Side-chain replacements in a minibinder for a Pseudomonas DUF91 protein

A tryptophan, the only one in the target sequence, sits in a loop at the binding site of this DUF91 domain-containing protein from Pseudomonas. Helices and strands complete the site, which faces an 83-residue minibinder with two helices and an N-terminal loop.

Target: MAIKQADLPLSRMPEYFMAVHVAQHVARSFSNFGFRLEASVKQTLADAGVDETEIDDLLGNDELRGNGRFDLVLRTGKLGTPVHVMEFKRGSRSAHLANDLARLAYVTRTVHAGARLETNYLVFTTKKSEEKLRSMVQGEEAALKRTHPRARGKVAFALKRYQPIPHWAKDDRKKINLHMAVAVFEISYKS

Starting binder: PKIYDFGDGGEDRPRRRRPVVEFATLAALEWLLQEAREMLEEVRERLRRARGDDGEDNRERRRRLERTIEDLRRLIEEIERAV

Backbone model:
Amino acid sequence: MAIKQADLPLSRMPEYFMAVHVAQHVARSFSNFGFRLEASVKQTLADAGVDETEIDDLLGNDELRGNGRFDLVLRTGKLGTPVHVMEFKRGSRSAHLANDLARLAYVTRTVHAGARLETNYLVFTTKKSEEKLRSMVQGEEAALKRTHPRARGKVAFALKRYQPIPHWAKDDRKKINLHMAVAVFEISYKS
Amino acid sequence: PKIYDFGDGGEDRPRRRRPVVEFATLAALEWLLQEAREMLEEVRERLRRARGDDGEDNRERRRRLERTIEDLRRLIEEIERAV
Repeated sequence: MAIKQADLPLSRMPEYFMAVHVAQHVARSFSNFGFRLEASVKQTLADAGVDETEIDDLLGNDELRGNGRFDLVLRTGKLGTPVHVMEFKRGSRSAHLANDLARLAYVTRTVHAGARLETNYLVFTTKKSEEKLRSMVQGEEAALKRTHPRARGKVAFALKRYQPIPHWAKDDRKKINLHMAVAVFEISYKS
Repeated sequence: PKIYDFGDGGEDRPRRRRPVVEFATLAALEWLLQEAREMLEEVRERLRRARGDDGEDNRERRRRLERTIEDLRRLIEEIERAV
């Protein structure tokens, strides 16, 4: 009897899984914080207090994907003000990470327009080394001035966490197609 | 009631970890654990099929599958320790 391989991808949603688990950890630990899963980009910016004219201008940027959603938005206070946007990835393809960093740079830039989204995160599983990820994030920050003019000069990127799985990191010999580390990029506003 | 700062506002608070980064790390480790357990089940099923086939070339395939199962068990233990 054969197992249908096509059913495995449909039963798995890694970005949603990670987002739900962060939300659960937050809810267990704090009573004054809320969250939105798969949050509307437009509504998140409006709730963050970004001026309507600035929202329209931002939504014109394809990299923000303004008619899409953020995986997770953390909110605080009586009004539920957005304070962190979090995006999740299974994997670390350079182009996909660069696109997500650019997207979060636009989000982080909204602090200039009155938002409190000062620190945002890209969370991913990876086969890449810590050294490679530090080099990548430094290169993408340098590229902000050339490729993303609306975000340039106000946004910094950092590798905030690299958590290896030690056994796997030492013994990479067979094709178990699993990622060997967890990484967190931080995207923050320079004041 | 306690007011808690999620942000990396650039302030030095030596007594505390940053819960958002810690929660993000834990959530992604939990995903890796799920993924490894599913891979283990898939390899076990392949071994079951290989045991039902008595050709001589099948013996080497069974041994490779058994080694892969042991490697996956060790990997799962490592992830569980990190969680």

Structures and outcomes are all computed, so every verdict on binding is a prediction from a model. Each candidate is built on and compared with the parent sequence, the best design so far. Residues belong to the binder unless marked as the target's.

1. P19W, V20W and A27V, all in the first helix, are together predicted to be strongly deleterious. In the parent, P19 grazes target F30, V20 rests against target M86 and Y121, and A27 against target M18 and H21. The candidate has no reliable pose. All three side chains grow, so crowding is a plausible cause.

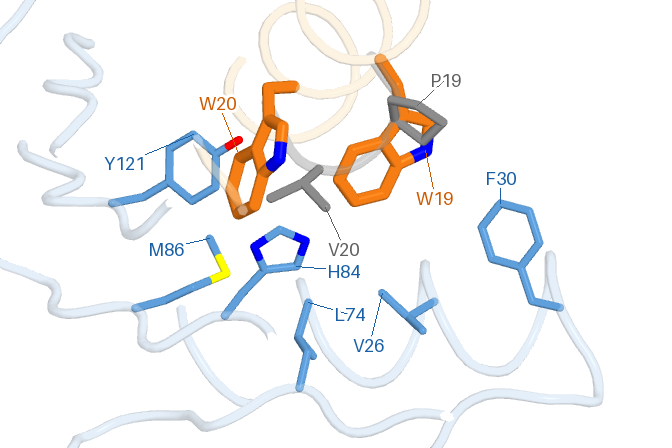
V20W and P19W laid onto the parent's pose near target F30, M86 and Y121, with old side chains gray, new ones orange and target residues blue. The close-ups each come from a single predicted structure, whose polar contacts are dashed; the description keeps to bonds found in a majority of the models.

2. The first-helix pair E22M and L26Y is predicted to be deleterious. M22 lies more fully against target R161 than the glutamate does, but gives up a complementary charge. Y26 keeps little of the leucine's contact with target H25. The binder also shifts, separating E78 from target H167.

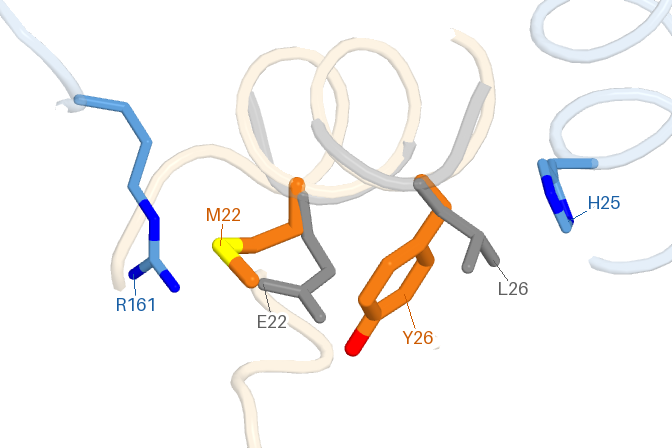
L26Y and E22M with target H25 and R161.

3. For L29H with W31Q, the predicted effect is strongly deleterious. In the parent's first helix, L29 meets target Q163 and V182, while W31 spans target P14, F17, M18 and R90. No dependable pose emerges, perhaps because polar side chains suit these largely nonpolar surfaces poorly.

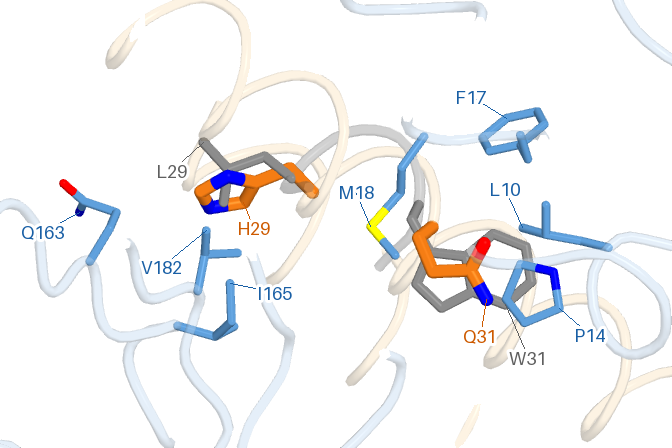
W31Q and L29H with target P14, F17, M18, Q163 and V182.

4. Combining F23R, A36R and L72D is predicted to be strongly deleterious. F23 normally covers target H25, V26, S29 and F30, A36 brushes target L178, and L72, in the second helix, touches target I176. The model cannot place this candidate with confidence; charges at hydrophobic contacts may be too costly to shield from water.

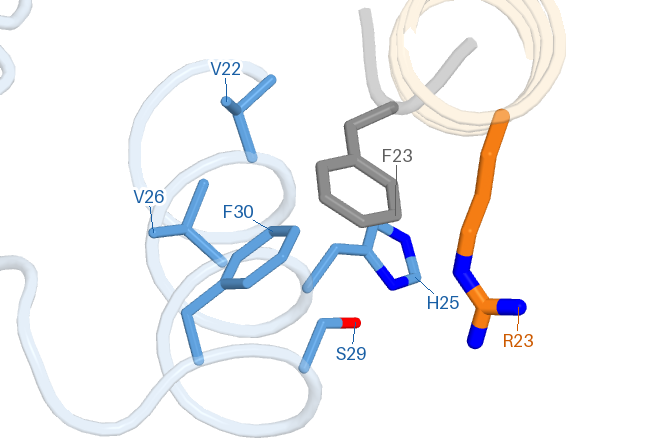
F23R laid onto the parent's pose beside target H25, V26, S29 and F30.

5. E22S and E30D are predicted to be strongly deleterious as a pair, and the pose becomes uncertain. The parent's E22 only skims target R161, whereas E30 lies against target F17 and hydrogen-bonds to target H21. Aspartate keeps the charge but may be too short to make that bond.

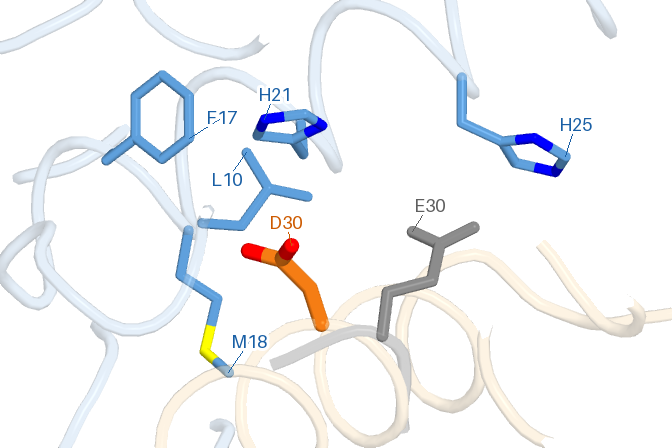
E30D with target F17, H21 and H25.

6. Q34W with E35D, in the first helix, is predicted to be beneficial. Q34 has no consistent partner, but W34 reaches target S11 and F17. D35 gives up the glutamate's salt bridge to target R90 and its contact with target L178. The binder shifts, bringing V20 onto target L74. The new aromatic contact may outweigh the losses, and both replacements enter the parent sequence.

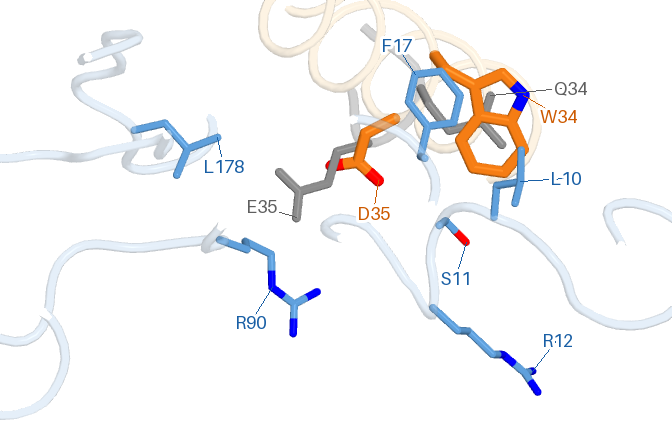
Q34W and E35D with target S11, F17, R90 and L178.

7. Y4N in the loop and L75W in the second helix are predicted to be neutral. N4 makes only a faint contact, with target Y121. W75 exchanges the leucine's contact with target W168 for target I165 to H167 and L178 to M180. The contacts do not explain why this wider footprint brings no gain, and the parent is retained.

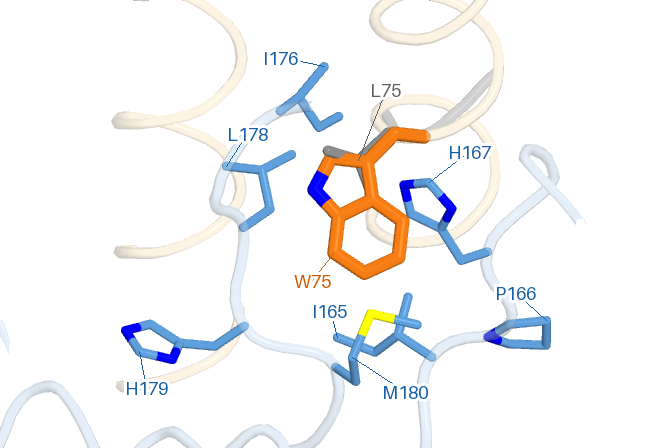
L75W with target I165, P166, H167, L178, H179 and M180.

8. A strongly deleterious effect is predicted for E11Y with L29I. E11, in the loop, has no stable contact, while L29 sits against target Q163 and V182. The candidate lacks a trustworthy pose. Isoleucine branches nearer the backbone and may fit this spot less well, though the tyrosine could also be responsible.

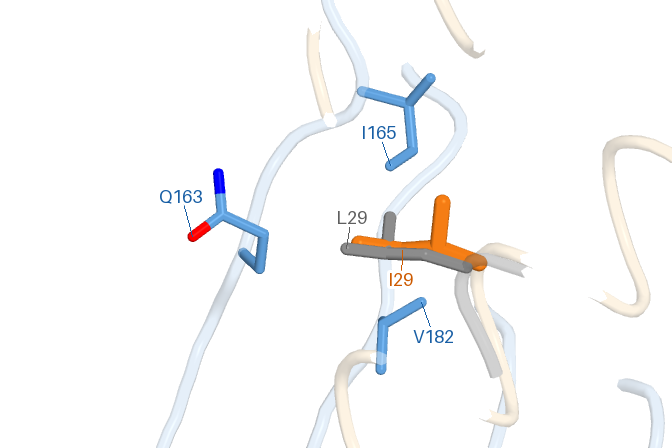
L29I with target Q163, I165 and V182.

9. A24R and E78R together are predicted to be strongly deleterious, leaving the pose unresolved. The parent's A24 nestles against target V123, while E78, in the second helix, lightly touches target I165, P166 and W168. A long, charged arginine probably has no room in the alanine's place.

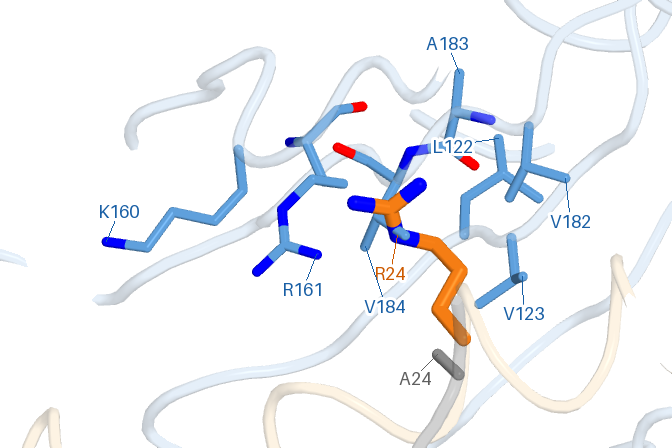
A24R laid onto the parent's pose near target V123, R161 and V182.

10. The first-helix trio V20A, E22G and L32N is predicted to be strongly deleterious. In the parent, V20 contacts target L74, M86 and Y121, E22 grazes target R161, and L32 meets target T125. No convincing pose remains. Lost hydrophobic surface could explain this, as could glycine loosening the helix.

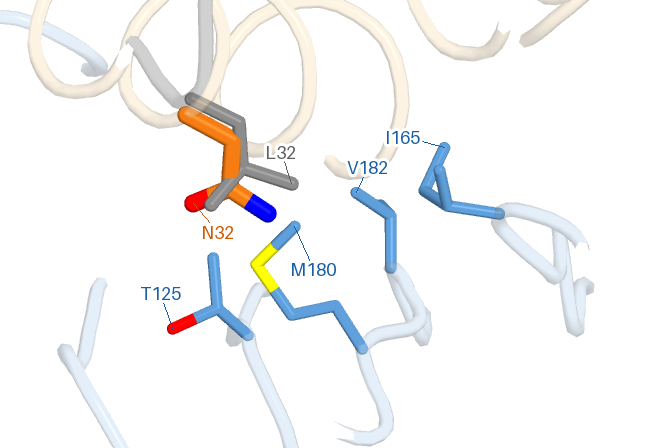
L32N laid onto the parent's pose beside target T125, I165 and V182.

11. D35E with T68S is predicted to be beneficial. Where D35 merely brushes target S11, the longer glutamate recovers the salt bridge to target R90 and the contact with target L178. Neither residue at position 68, in the second helix, engages the target steadily, so E35 is the likelier contributor. A shift also brings W31 and W34 onto target M13. Both replacements are carried forward.

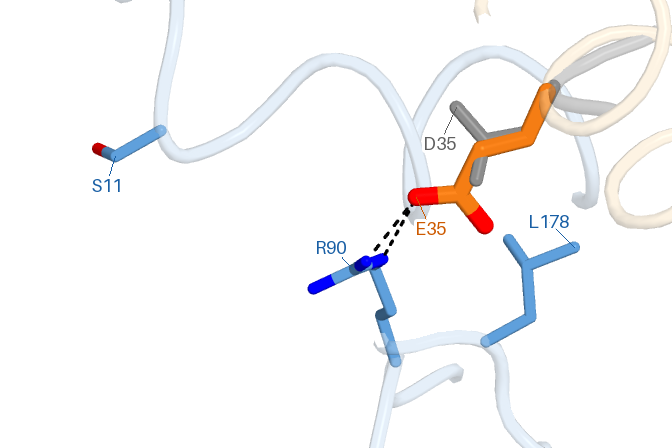
D35E with target S11, R90 and L178.

12. The prediction for T25I with M39I, both in the first helix, is deleterious. I25 keeps the threonine's contacts with target R161 and Q163 and adds target V182 and V184. I39, however, loses the methionine's hold on target L178. The reach of methionine may matter more than the added packing.

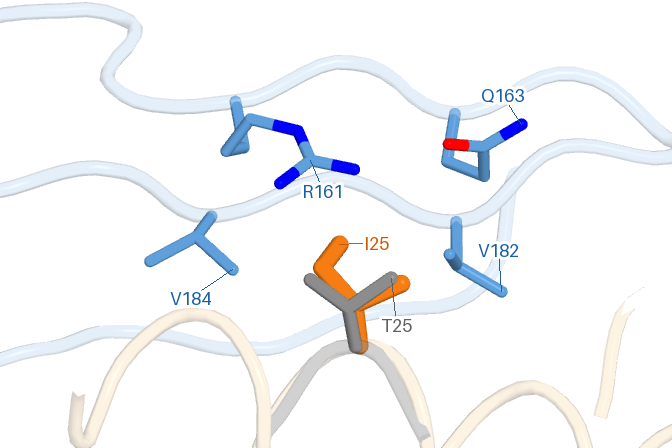
T25I with target R161, Q163, V182 and V184.

13. R17W and A28G, in the first helix, are predicted to be neutral. Unlike the arginine, W17 finds partners in target F33 and H84, but G28 retains little of the alanine's contact with target V182. As the binder shifts, F6 leaves target V26 and H84. Gains and losses may cancel, and the parent stays.

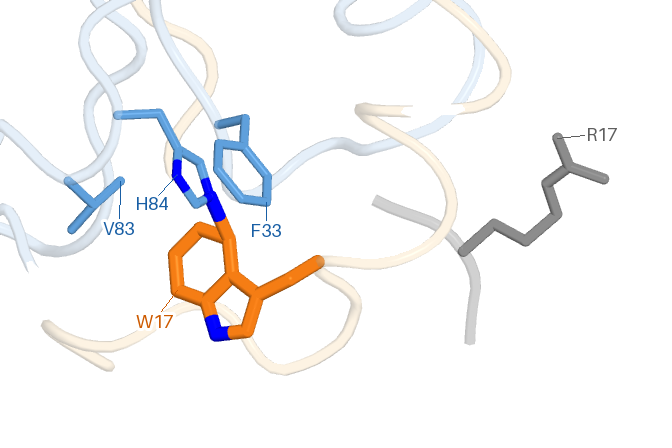
R17W with target F33, V83 and H84, the old binder laid onto the new pose.

14. Introducing T25D and W31V is predicted to be strongly deleterious. D25 forms a salt bridge with target R161 but loses target Q163. The binder adopts a different pose, with V31 keeping target M18 but trading target M13, P14, F17 and R90 for target F88, V123 and V182. Valine is probably too small to hold the original arrangement.

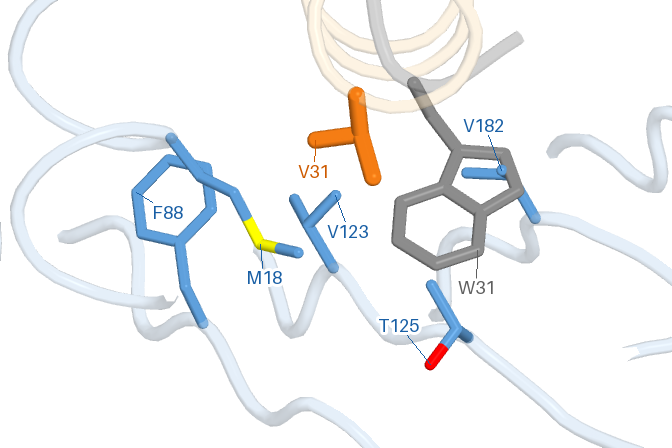
W31V with target M18, F88, V123 and V182, the old binder laid onto the new pose.

15. P19L, D57E and R62E are jointly predicted to be beneficial. None of the old residues has a steady contact. L19 now lies against target F30, a natural partner for leucine; in the second helix, E57 skims target K175 and E62 stays unengaged. The binder shifts, and I3 settles onto target S29, F30 and S31. Individual contributions are unresolved, and all three join the parent sequence.

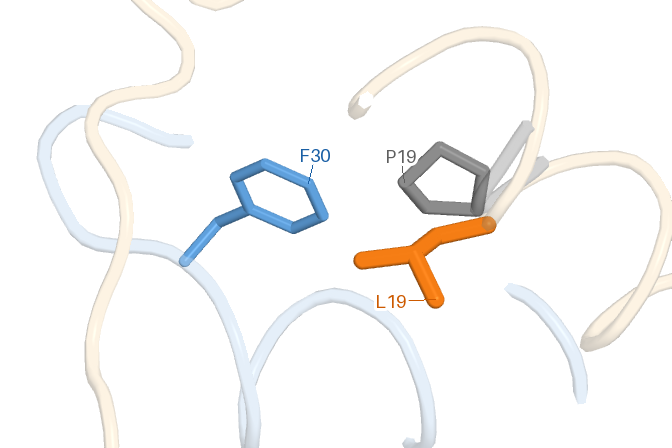
P19L with target F30.

16. W31F paired with S68I is predicted to be deleterious. F31 keeps the tryptophan's partners, target P14, F17 and R90, and adds target M13 and M18. In this parent, S68 touches and hydrogen-bonds to target W168, and I68 does neither. I3 also loses its packing. Either the smaller ring or the bulkier residue at 68 could carry the cost.

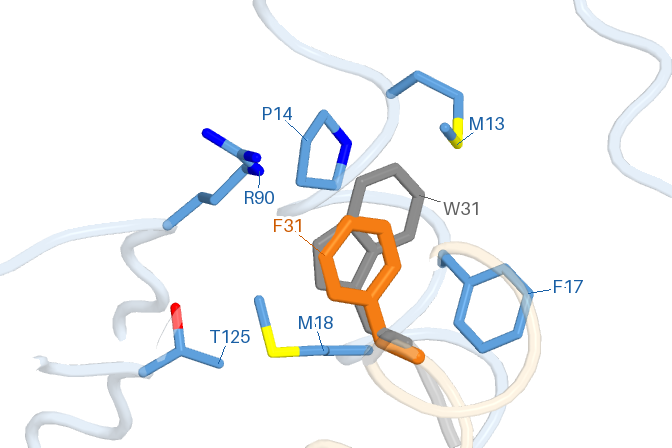
W31F with target M13, P14, F17, M18 and R90.

17. A neutral outcome is predicted for S68A with L72I, leaving the parent unchanged. A68 still touches target W168 without the hydrogen bond, and I72 keeps target I165 while releasing target W168. This suggests that small size matters more at position 68 than the hydroxyl does.

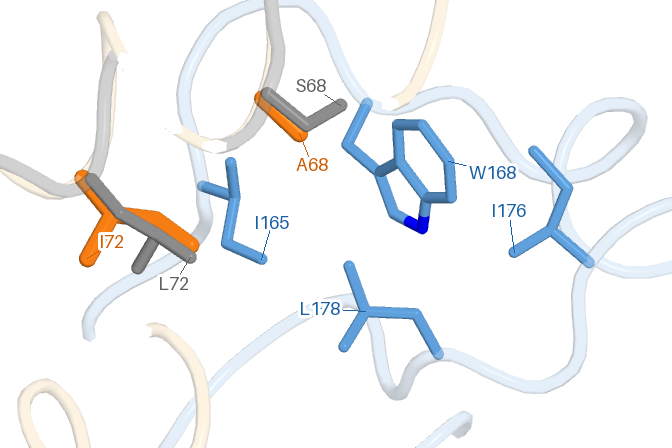
S68A and L72I with target I165 and W168.

18. D5V and E35Q together are predicted to be strongly deleterious. V5 loses the aspartate's hydrogen bond to target N32, and neighboring Y4 loses a backbone hydrogen bond to target S31. Uncharged Q35 forms no salt bridge with target R90 and only grazes target L178. Because candidate 6 improves without that bridge, disruption of the loop probably contributes.

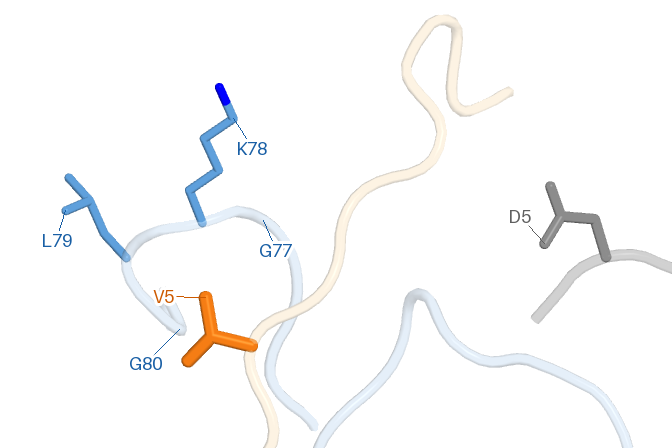
D5V with target G77, K78, L79 and G80, the old binder laid onto the new pose.

Candidate 15 is the best overall, predicted to bind far better than the start, with a confidently modeled interface. It carries P19L, Q34W, D57E, R62E and T68S, with position 35 back at glutamate.

Final binder: PKIYDFGDGGEDRPRRRRLVVEFATLAALEWLLWEAREMLEEVRERLRRARGDDGEENRERERRLERSIEDLRRLIEEIERAV

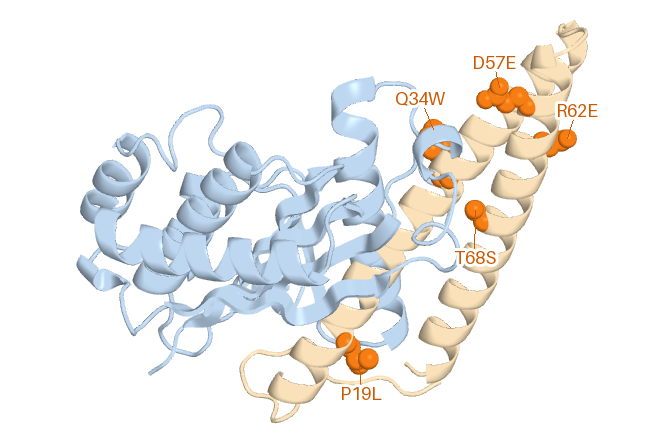
The final complex, with the target pale blue, the binder pale orange and side chains that differ from the start as orange spheres.

Since replacements come in groups, preferences at single positions are inferences. The predictions favor a largely nonpolar face on the first helix: leucine at 19 against target F30, valine at 20, phenylalanine at 23, small alanines at 24 and 27, and leucines at 29 and 32 against target V182. They favor tryptophans at 31 and 34 beside target F17, and methionine at 39 reaching target L178.

The favored polar contacts are glutamate at 30 with target H21, glutamate at 35 with target R90, and aspartate at 5 with target N32, in a loop whose backbone hydrogen-bonds to target S29 and S31. On the second helix, a small residue at 68 suits target W168, with leucine or isoleucine at 72 against target I165.

The predictions argue against placing charges or much larger side chains in the close-packed nonpolar face, shrinking W31 or shortening the glutamates at 30 and 35. Extra contacts alone do not ensure a predicted gain, particularly when existing ones are lost.